Predicted interface swaps in a minibinder against a bacterial HSP90-like ATPase domain

The most distinctive residue of the site is a tryptophan on a β-strand of the target, a broad aromatic surface with an arginine beside it in sequence and a helix carrying further basic residues nearby. The target is a histidine kinase/HSP90-like ATPase domain-containing protein from Streptomycetaceae.

Target sequence: MIEQPPPVQPLGATWARWSVDVQQEDGVTRLRGYVRRKLTEWEYPEDAEQAFVVCLLVTELVGNALRHGKPILDMVDLLIWSSGGTVAVIVSDASPVGPTLTEAGDTDESGRGLALTVASSTACGWCRNRSGKSIWATVGPEPLTQAEHRLGDLTAARAS

That tryptophan is W18. Its strand also carries R17, S19 and D21, and the nearby helix contributes R30, Y34 and K38. Beyond them lie L73, M75 and D77, then D93, A94 and the loop residues R130 and S131.

The binder was a 92-residue minibinder of helices and one short strand.

Starting design: LSELFEFLEKEAKDGNLIVEEDEDFPISFDEVFDYVMENIPGMDPDDVRKVVRVMRLVAGALMEKGKLTKDEAKDKVKKWVKKLKEYVEENQ

Predicted complex (target, then binder):
Amino acid sequence: MIEQPPPVQPLGATWARWSVDVQQEDGVTRLRGYVRRKLTEWEYPEDAEQAFVVCLLVTELVGNALRHGKPILDMVDLLIWSSGGTVAVIVSDASPVGPTLTEAGDTDESGRGLALTVASSTACGWCRNRSGKSIWATVGPEPLTQAEHRLGDLTAARAS
Amino acid sequence: LSELFEFLEKEAKDGNLIVEEDEDFPISFDEVFDYVMENIPGMDPDDVRKVVRVMRLVAGALMEKGKLTKDEAKDKVKKWVKKLKEYVEENQ
């Protein structure tokens, strides 16, 4: 994975965020369920490939973060946002150690999950931050920036 | 402080420490972090970050259960910071 910050969350994006302690045994299962509910509320079809991929990414990234967490004071944050048909998944934890991809033939489930993330996402990356690190992935077209939004508004006005 | 950790450990066993945050979540990480650094200047910033994350998680969980209002959550965090300050001063 490339060291790069996630796409900036667009103004007006719908979003949801959860924090979970690493000792929560069913954390992955519960978060995946919450995410599936949010995607339905955001009108993504339940049986769409995009919704399946997003839930897969949540499972792999959150599961990876929880497996590497330590007792109390270690928490995992999951942020998802949606804009313009794109869903972003951002998972943050307190570990300063960047992600390591596992090649075919390795048995490390953490490395396999990250390789699956790279293979299944439109874009992915990671960055260090004050709290540790974030690993992120997107599914769908590249989201518009603030400046691109304004350019789109100007272009639409001229076309009208 | 140890009361906060005991609470978190108990809530994790009960499966209650998944907190959904919305746009109106009253407890900013940066605001609490700065508050702790101002009130307990000798603390290691890495430890402060961890404690602030835990405080926000616990306060959020209590709000989701209806045990705290938004204003009560802010007051609770201030009380936890005061207890943390007392703990740090007693162990210096």
């Amino acid at each position: 994975m490339i060291e790069q910050p996630p796409p900036v969350q667009p103004l007006g994006a719908t979003w949801a965020r959860w924090s979970v302690d690493v000792q929560q045994e069913d954390g992955v299962t519960r978060l995946r369920g919450y995410v599936r509910r949010k995607l339905t509320e955001w009108e993504y079809p339940e049986d769409a490939e995009q919704a399946f991929v997003v839930c897969l990414l949540v499972t792999e990234l959150v599961g990876n973060a929880l497996r590497h967490g330590k007792p109390i004071l270690d928490m995992v944050d999951l942020l998802i946002w949606s804009s313009g048909g794109t869903v972003a998944v951002i998972v943050s934890d307190a570990s300063p150690v960047g992600p390591t991809l596992t090649e075919a033939g390795d048995t490390d489930e953490s490395g396999r999950g990250l390789a699956l993330t790279v293979a299944s996402s439109t874009a992915c990356g990671w960055c260090r931050n004050r709290s540790g690190k974030s690993i992120w992935a997107t599914v769908g077209p590249e989201p518009l920036t603030q400046a691109e939004h304004r350019l789109g508004d100007l272009t639409a006005a001229r076309a009208s | 402080l140890s009361e906060l950790f005991e609470f978190l450990e108990k809530e994790a066993k009960d499966g209650n420490l998944i907190v959904e945050e919305d746009e109106d979540f009253p407890i900013s990480f940066d605001e609490v972090f700065d508050y702790v650094m101002e009130n307990i200047p000798g603390m290691d910033p890495d430890d402060v970050r961890k404690v602030v994350r835990v405080m926000r998680l616990v306060a959020g969980a209590l709000m989701e259960k209806g045990k705290l209002t938004k204003d009560e959550a802010k007051d609770k965090v201030k009380k936890w910071v005061k207890k943390l300050k007392e703990y740090v001063e007693e162990n210096q």

In this design, binder residues L17, V19 and E21 paired through their backbones with the target's D21, S19 and R17, while binder I18 packed on W18 and its neighbors. Helix 3 of the binder lay over L73 and M75. Structures and outcomes alike were computed, not measured, so whether any of these designs binds is unknown. The starting design served as the first current lead.

1. When F33→Y (helix 2) and L57→F (helix 3) were introduced into the current lead, predicted binding improved. Y33 kept F33's packing on the target's R130. L57 had packed on S19, D21 and M75; F57 packed on S19, V20 and M75. The larger aromatic ring may have suited this mostly nonpolar patch, but the swaps came together and share the credit. Both were carried forward.

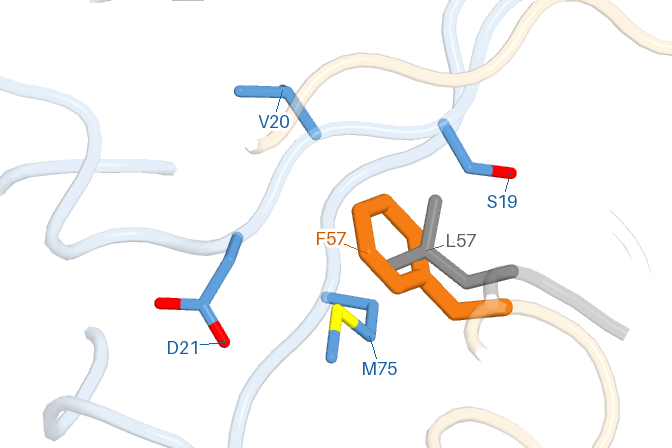
Close-up of L57→F, with the old side chain gray, the new one orange and the target's S19, V20, D21 and M75 blue. Each close-up shows one of several predicted models, with close polar atoms joined by dashes; the discussion ignores those that don't recur across predictions.

2. With I18→W (strand 1), E23→M (loop) and D46→F (helix 3), the binder was predicted to hold the target far less firmly. In the current lead, I18 packed among the target's W18, V20, Q24, R30, L31 and Y34, E23 hydrogen-bonded to W15, and D46 sat near P96. The variant had no reliable modelled placement, so its new contacts could not be read. Tryptophan may have been too bulky for isoleucine's place. The lead stood.

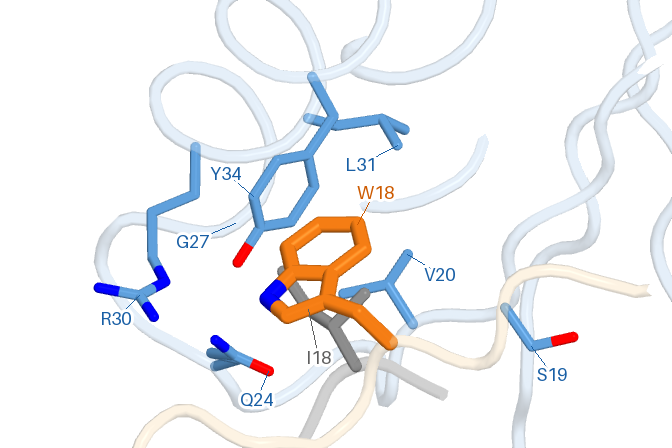
Close-up of I18→W with the target's S19, V20, Q24, G27, R30, L31 and Y34.

3. The variant with E21→D (loop) and K50→E (helix 3) was predicted to be a far weaker binder than the current lead. E21 had paired with the target's R17 through its backbone and formed a salt bridge with it; K50 had formed one with D74. D21 kept the acidic charge on a shorter side chain, whereas E50 reversed the lysine's charge. No dependable pose emerged, so the contacts do not show which swap mattered. Neither was kept.

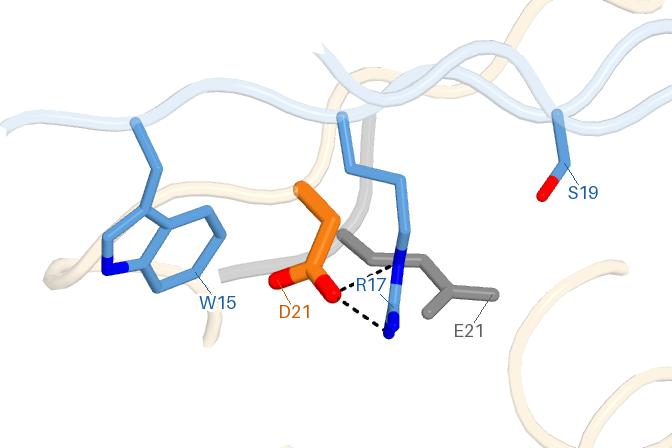
Close-up of E21→D with the target's W15, R17 and S19.

4. Against the target, the form with N16→D, L17→N and E21→I, all in loops, was predicted to perform better than the current lead. N16 had merely sat near Q24; D16 formed a salt bridge with R30 and a hydrogen bond to Y34. N17 kept the backbone pairing with D21, gave up some of L17's packing and hydrogen-bonded to R30. I21 also kept its backbone pairing, exchanging the salt bridge with R17 for packing on R17, W18 and S19. An acid facing basic R30 probably helped, though the gain belongs to the set. All three swaps were carried forward.

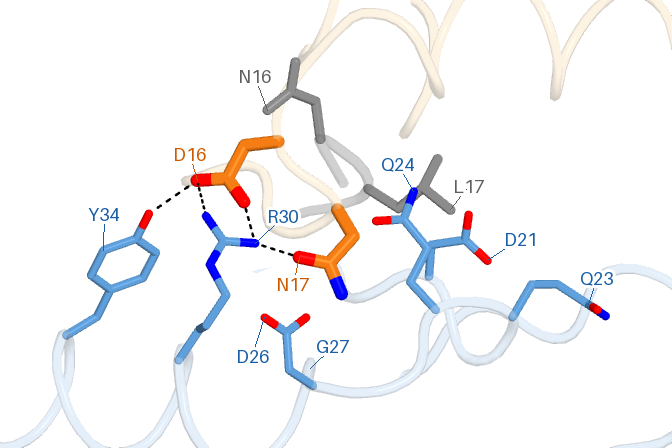
Close-up of L17→N and N16→D with the target's D21, Q23, Q24, D26, G27, R30 and Y34.

5. When F5→Y (helix 1), I21→W (loop) and F57→I (helix 3) were introduced into the current lead, predicted binding declined sharply. Y5 still packed on the target's I72 and L73, and W21 kept I21's contacts while adding a hydrogen bond to S19. I57, however, retained only S19 and M75, losing V20 and D21. Binder N17 also lost its hydrogen bond to R30. The smaller side chain at 57 may have covered too little surface. The lead was unchanged.

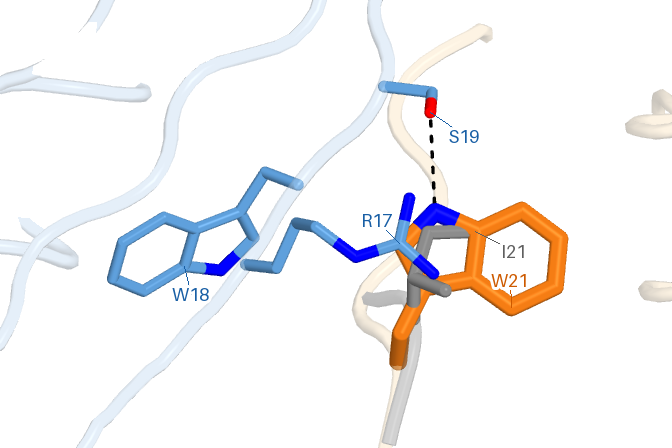
Close-up of I21→W with the target's R17, W18 and S19.

6. With I18→E (strand 1), D30→Y (helix 2) and R49→N (helix 3), the binder was predicted to hold the target far less firmly. I18 had packed on W18, V20, R30, L31 and Y34; D30 had formed a salt bridge with R130; R49 had hydrogen-bonded to the backbone of A94. The model did not settle on a pose for the variant. A charged glutamate probably suited the largely nonpolar surroundings of position 18 poorly. None of the swaps was kept.

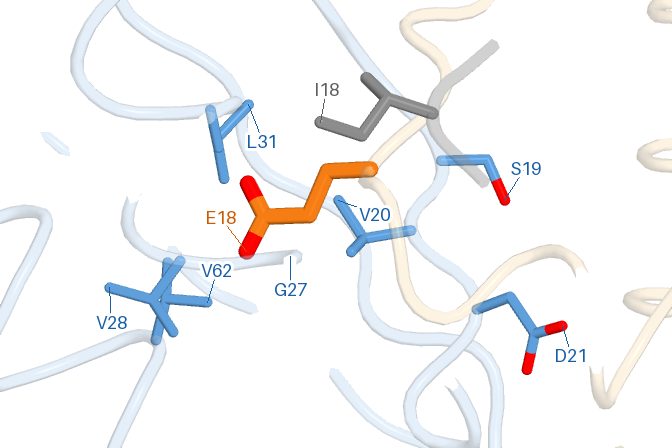
Close-up of I18→E, with the variant laid onto the earlier design's pose, and the target's S19, V20, D21, G27, V28, L31 and V62.

7. The variant with D16→H and D22→I, both in loops, and D34→E (helix 2) was predicted to be a far weaker binder than the current lead. D16 had held R30 and Y34, D22 had sat near W15, and D34 had formed a salt bridge with R130. The variant's own contacts could not be trusted. Histidine lacks the acid's negative charge, a likely disadvantage opposite R30, whereas D34→E preserved charge. The lead stood.

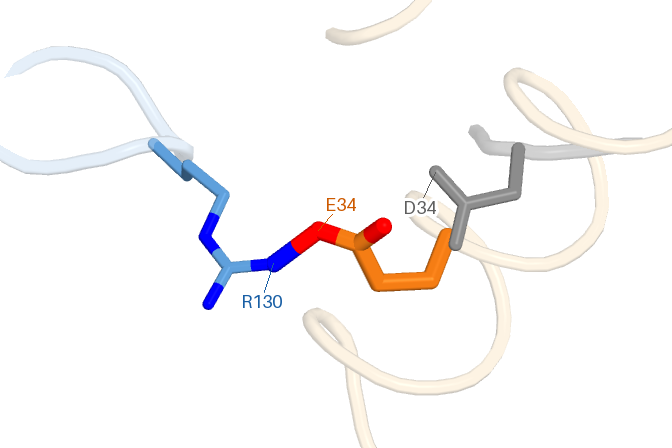
Close-up of D34→E with the target's R130.

8. Against the target, the form with V54→F and F57→V, both in helix 3, was predicted to perform far worse than the current lead. F54 packed on the same L73 and M75 as V54. V57 kept S19 and M75 but lost V20 and D21, and binder N17 exchanged its hydrogen bond to R30 for one to Q24. Valine's smaller surface at 57 is a plausible cause, though not an isolated one. Neither swap was kept.

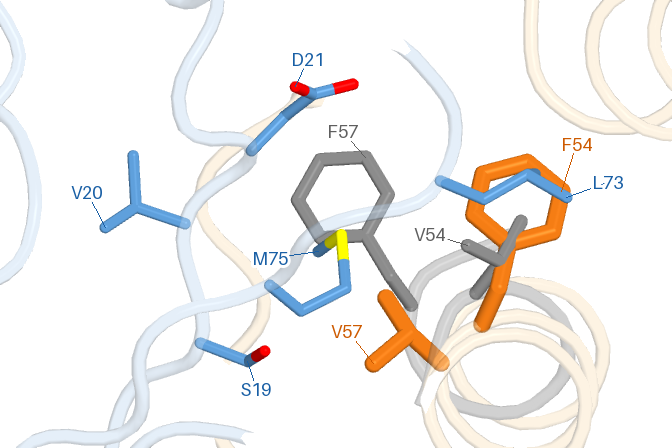
Close-up of F57→V and V54→F with the target's S19, V20, D21, L73 and M75.

9. When N17→D (loop) and F57→R (helix 3) were introduced into the current lead, predicted binding declined sharply. D17 kept its backbone pairing with the target's D21 and formed a salt bridge with R30, but lost its packing on Q24. R57 hydrogen-bonded to S19 and still packed on S19 and M75, without F57's contacts to V20 and D21. A charged, nonaromatic side chain may have been a poor substitute at 57. The lead was unchanged.

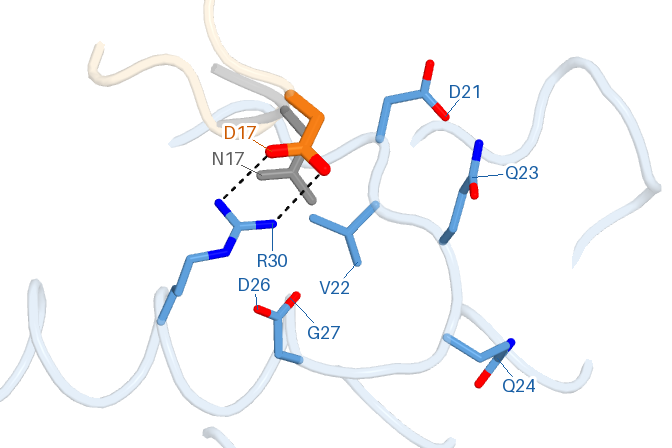
Close-up of N17→D with the target's D21, V22, Q23, Q24, D26, G27 and R30.

10. With E9→R (helix 1), V36→I (helix 2) and R53→F (helix 3), the binder was predicted to hold the target more firmly. E9 had packed on L73 with its negative charge close to D21; R9 formed a salt bridge with D21. R53 had formed a salt bridge with D77 and hydrogen bonds around D93 and S131. F53 gave these up for packing on M75, V76, D77, S92, D93, A94 and S131. Position 36 had no steady target contact before or after. The opposite charge facing D21 probably helped, but the share due to each swap is unknown. All three were carried forward.

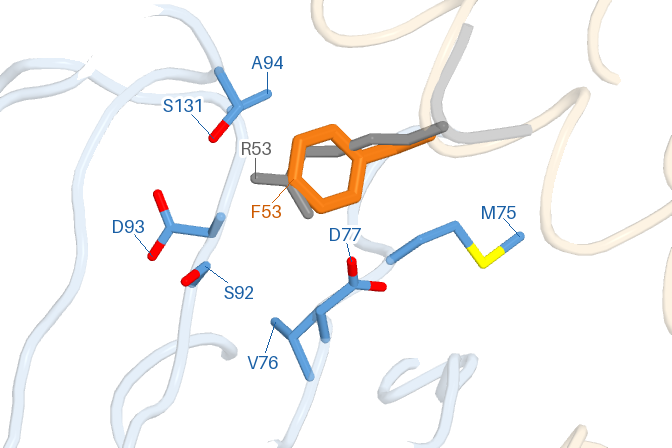
Close-up of R53→F with the target's M75, V76, D77, S92, D93, A94 and S131.

11. The variant with E20→P (strand 1), S28→T (loop) and F29→K (helix 2) was predicted to be about equal to the current lead in binding. P20 lost E20's packing on W18 and its salt bridge with K38. K29 kept F29's packing on S131 and added a salt bridge with D77, while position 28 touched nothing steadily. The new charge pairing may have offset the losses. The swaps were not carried forward.

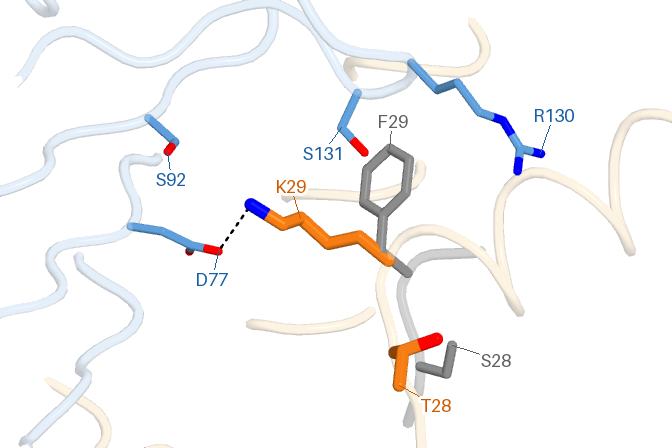
Close-up of F29→K and S28→T with the target's D77, S92, R130 and S131.

12. Against the target, the form with F5→L (helix 1), N17→V (loop) and R49→M (helix 3) was predicted to perform far worse than the current lead. L5 lost the packing on I72 and L73. V17 kept only the backbone pairing with D21, losing Q24 and R30. M49 lost the hydrogen bond to the backbone of A94 but still packed on S131, and now on R130. Valine's nonpolar side chain could not replace asparagine's hydrogen bond, one likely contributor among several. The lead stood.

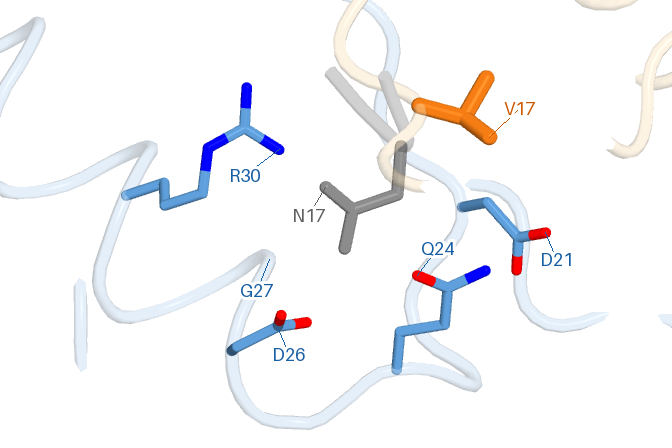
Close-up of N17→V with the target's D21, Q24, D26, G27 and R30.

13. When E20→P (strand 1) and K50→E (helix 3) were introduced into the current lead, predicted binding held about steady. P20 again lost the packing on W18 and the salt bridge with K38. K50 had packed on L73; E50 made only glancing approaches to K70, I72 and A94. The lost contacts may have contributed little to the predicted binding. Neither swap was kept.

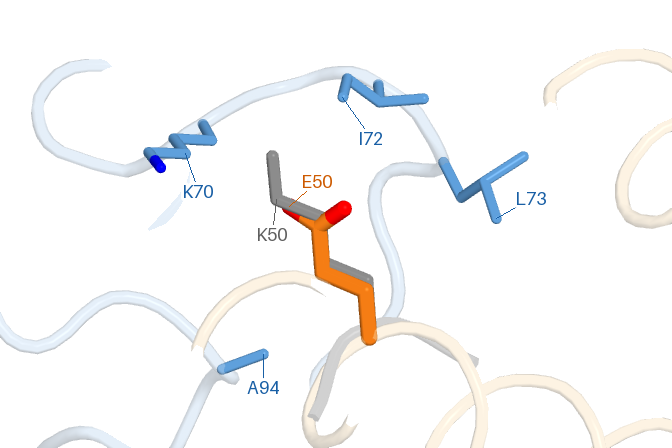
Close-up of K50→E with the target's K70, I72, L73 and A94.

14. With L4→F (helix 1) and M37→K (helix 2), the binder was predicted to hold the target about as firmly as before. Neither position had a steady target contact before or after, which fits the lack of change even though M37→K introduced a charge. The lead was unchanged.

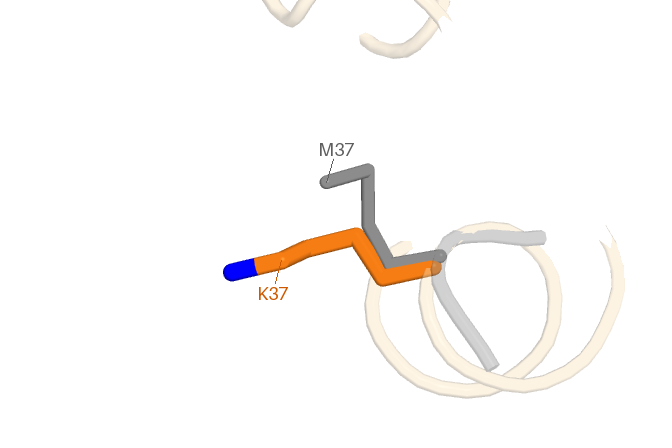
Close-up of M37→K, with no target residue close enough to be drawn.

15. The variant with K10→E (helix 1) and E20→P (strand 1) was predicted to be about equal to the current lead in binding. Position 10 touched no target residue steadily with either side chain. P20 lost the same contacts to W18 and K38 as before, and binder K50 no longer packed on L73. These contacts may matter little to the prediction. Neither swap was carried forward.

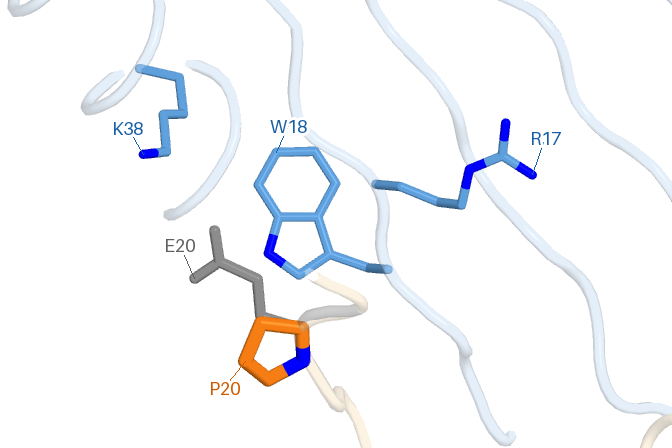
Close-up of E20→P with the target's R17, W18 and K38.

16. Against the target, the form with R9→H (helix 1), I21→E (loop) and F53→A (helix 3) was predicted to perform far worse than the current lead. H9 exchanged the salt bridge with D21 for a hydrogen bond and also reached I72. E21 kept its backbone pairing with R17 but lost the packing on W18 and S19, and its charge lay near that of D77. A53 kept only M75 of F53's seven contacts. Alanine was probably too small to cover that surface, though the swaps were not separated. The lead stood.

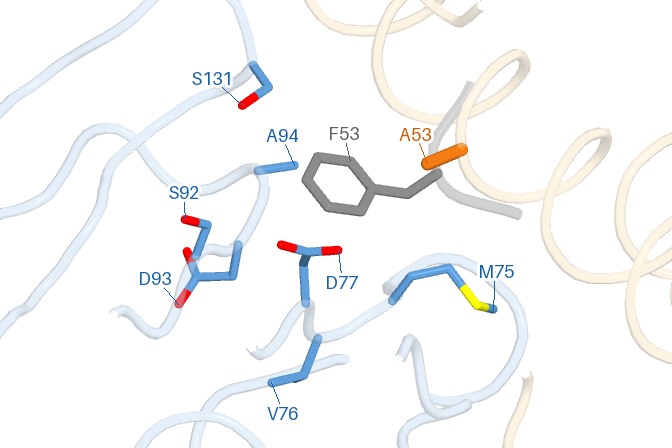
Close-up of F53→A with the target's M75, V76, D77, S92, D93, A94 and S131.

The overall best was therefore the design carrying F33→Y, L57→F, N16→D, L17→N, E21→I, E9→R, V36→I and R53→F, predicted to bind far better than the starting design.

Final design: LSELFEFLRKEAKDGDNIVEIDEDFPISFDEVYDYIMENIPGMDPDDVRKVVFVMRFVAGALMEKGKLTKDEAKDKVKKWVKKLKEYVEENQ

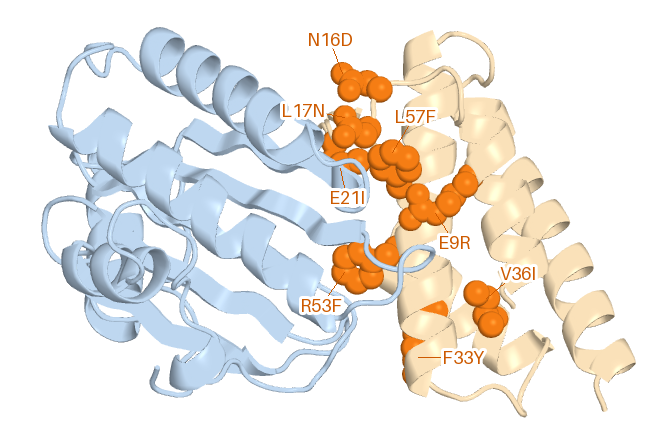
The whole final complex, with the target pale blue, the binder pale orange and the side chains that differ from the start shown as orange spheres.

Taken together, the predictions favored a binder that pairs its strand with the target's R17–D21 stretch and covers the neighboring surface with well-matched side chains. Binder position 18 appeared to want a medium-sized aliphatic residue against W18, L31 and Y34; the bundles carrying tryptophan or glutamate there both fared far worse. Positions 53 and 57 favored phenylalanine across the M75 region. Every bundle that replaced either phenylalanine lost heavily, although none isolated the swap.

Charge placement mattered too. The predictions favored an acid at 16 facing R30, a base at 9 facing D21, and acids at 30 and 34 near R130. Asparagine at 17 and isoleucine at 21 belonged to the best design, and the alternatives tried at each appeared only in losing bundles once those residues were in place. Position 20 tolerated proline in three bundles, while positions 4, 10, 28 and 37, away from steady contact, looked permissive. Position 50 remained uncertain, since glutamate there appeared in one heavy loss and one neutral result. The main things to avoid were small or charged replacements at 57, alanine at 53, and a charged or very bulky residue at 18.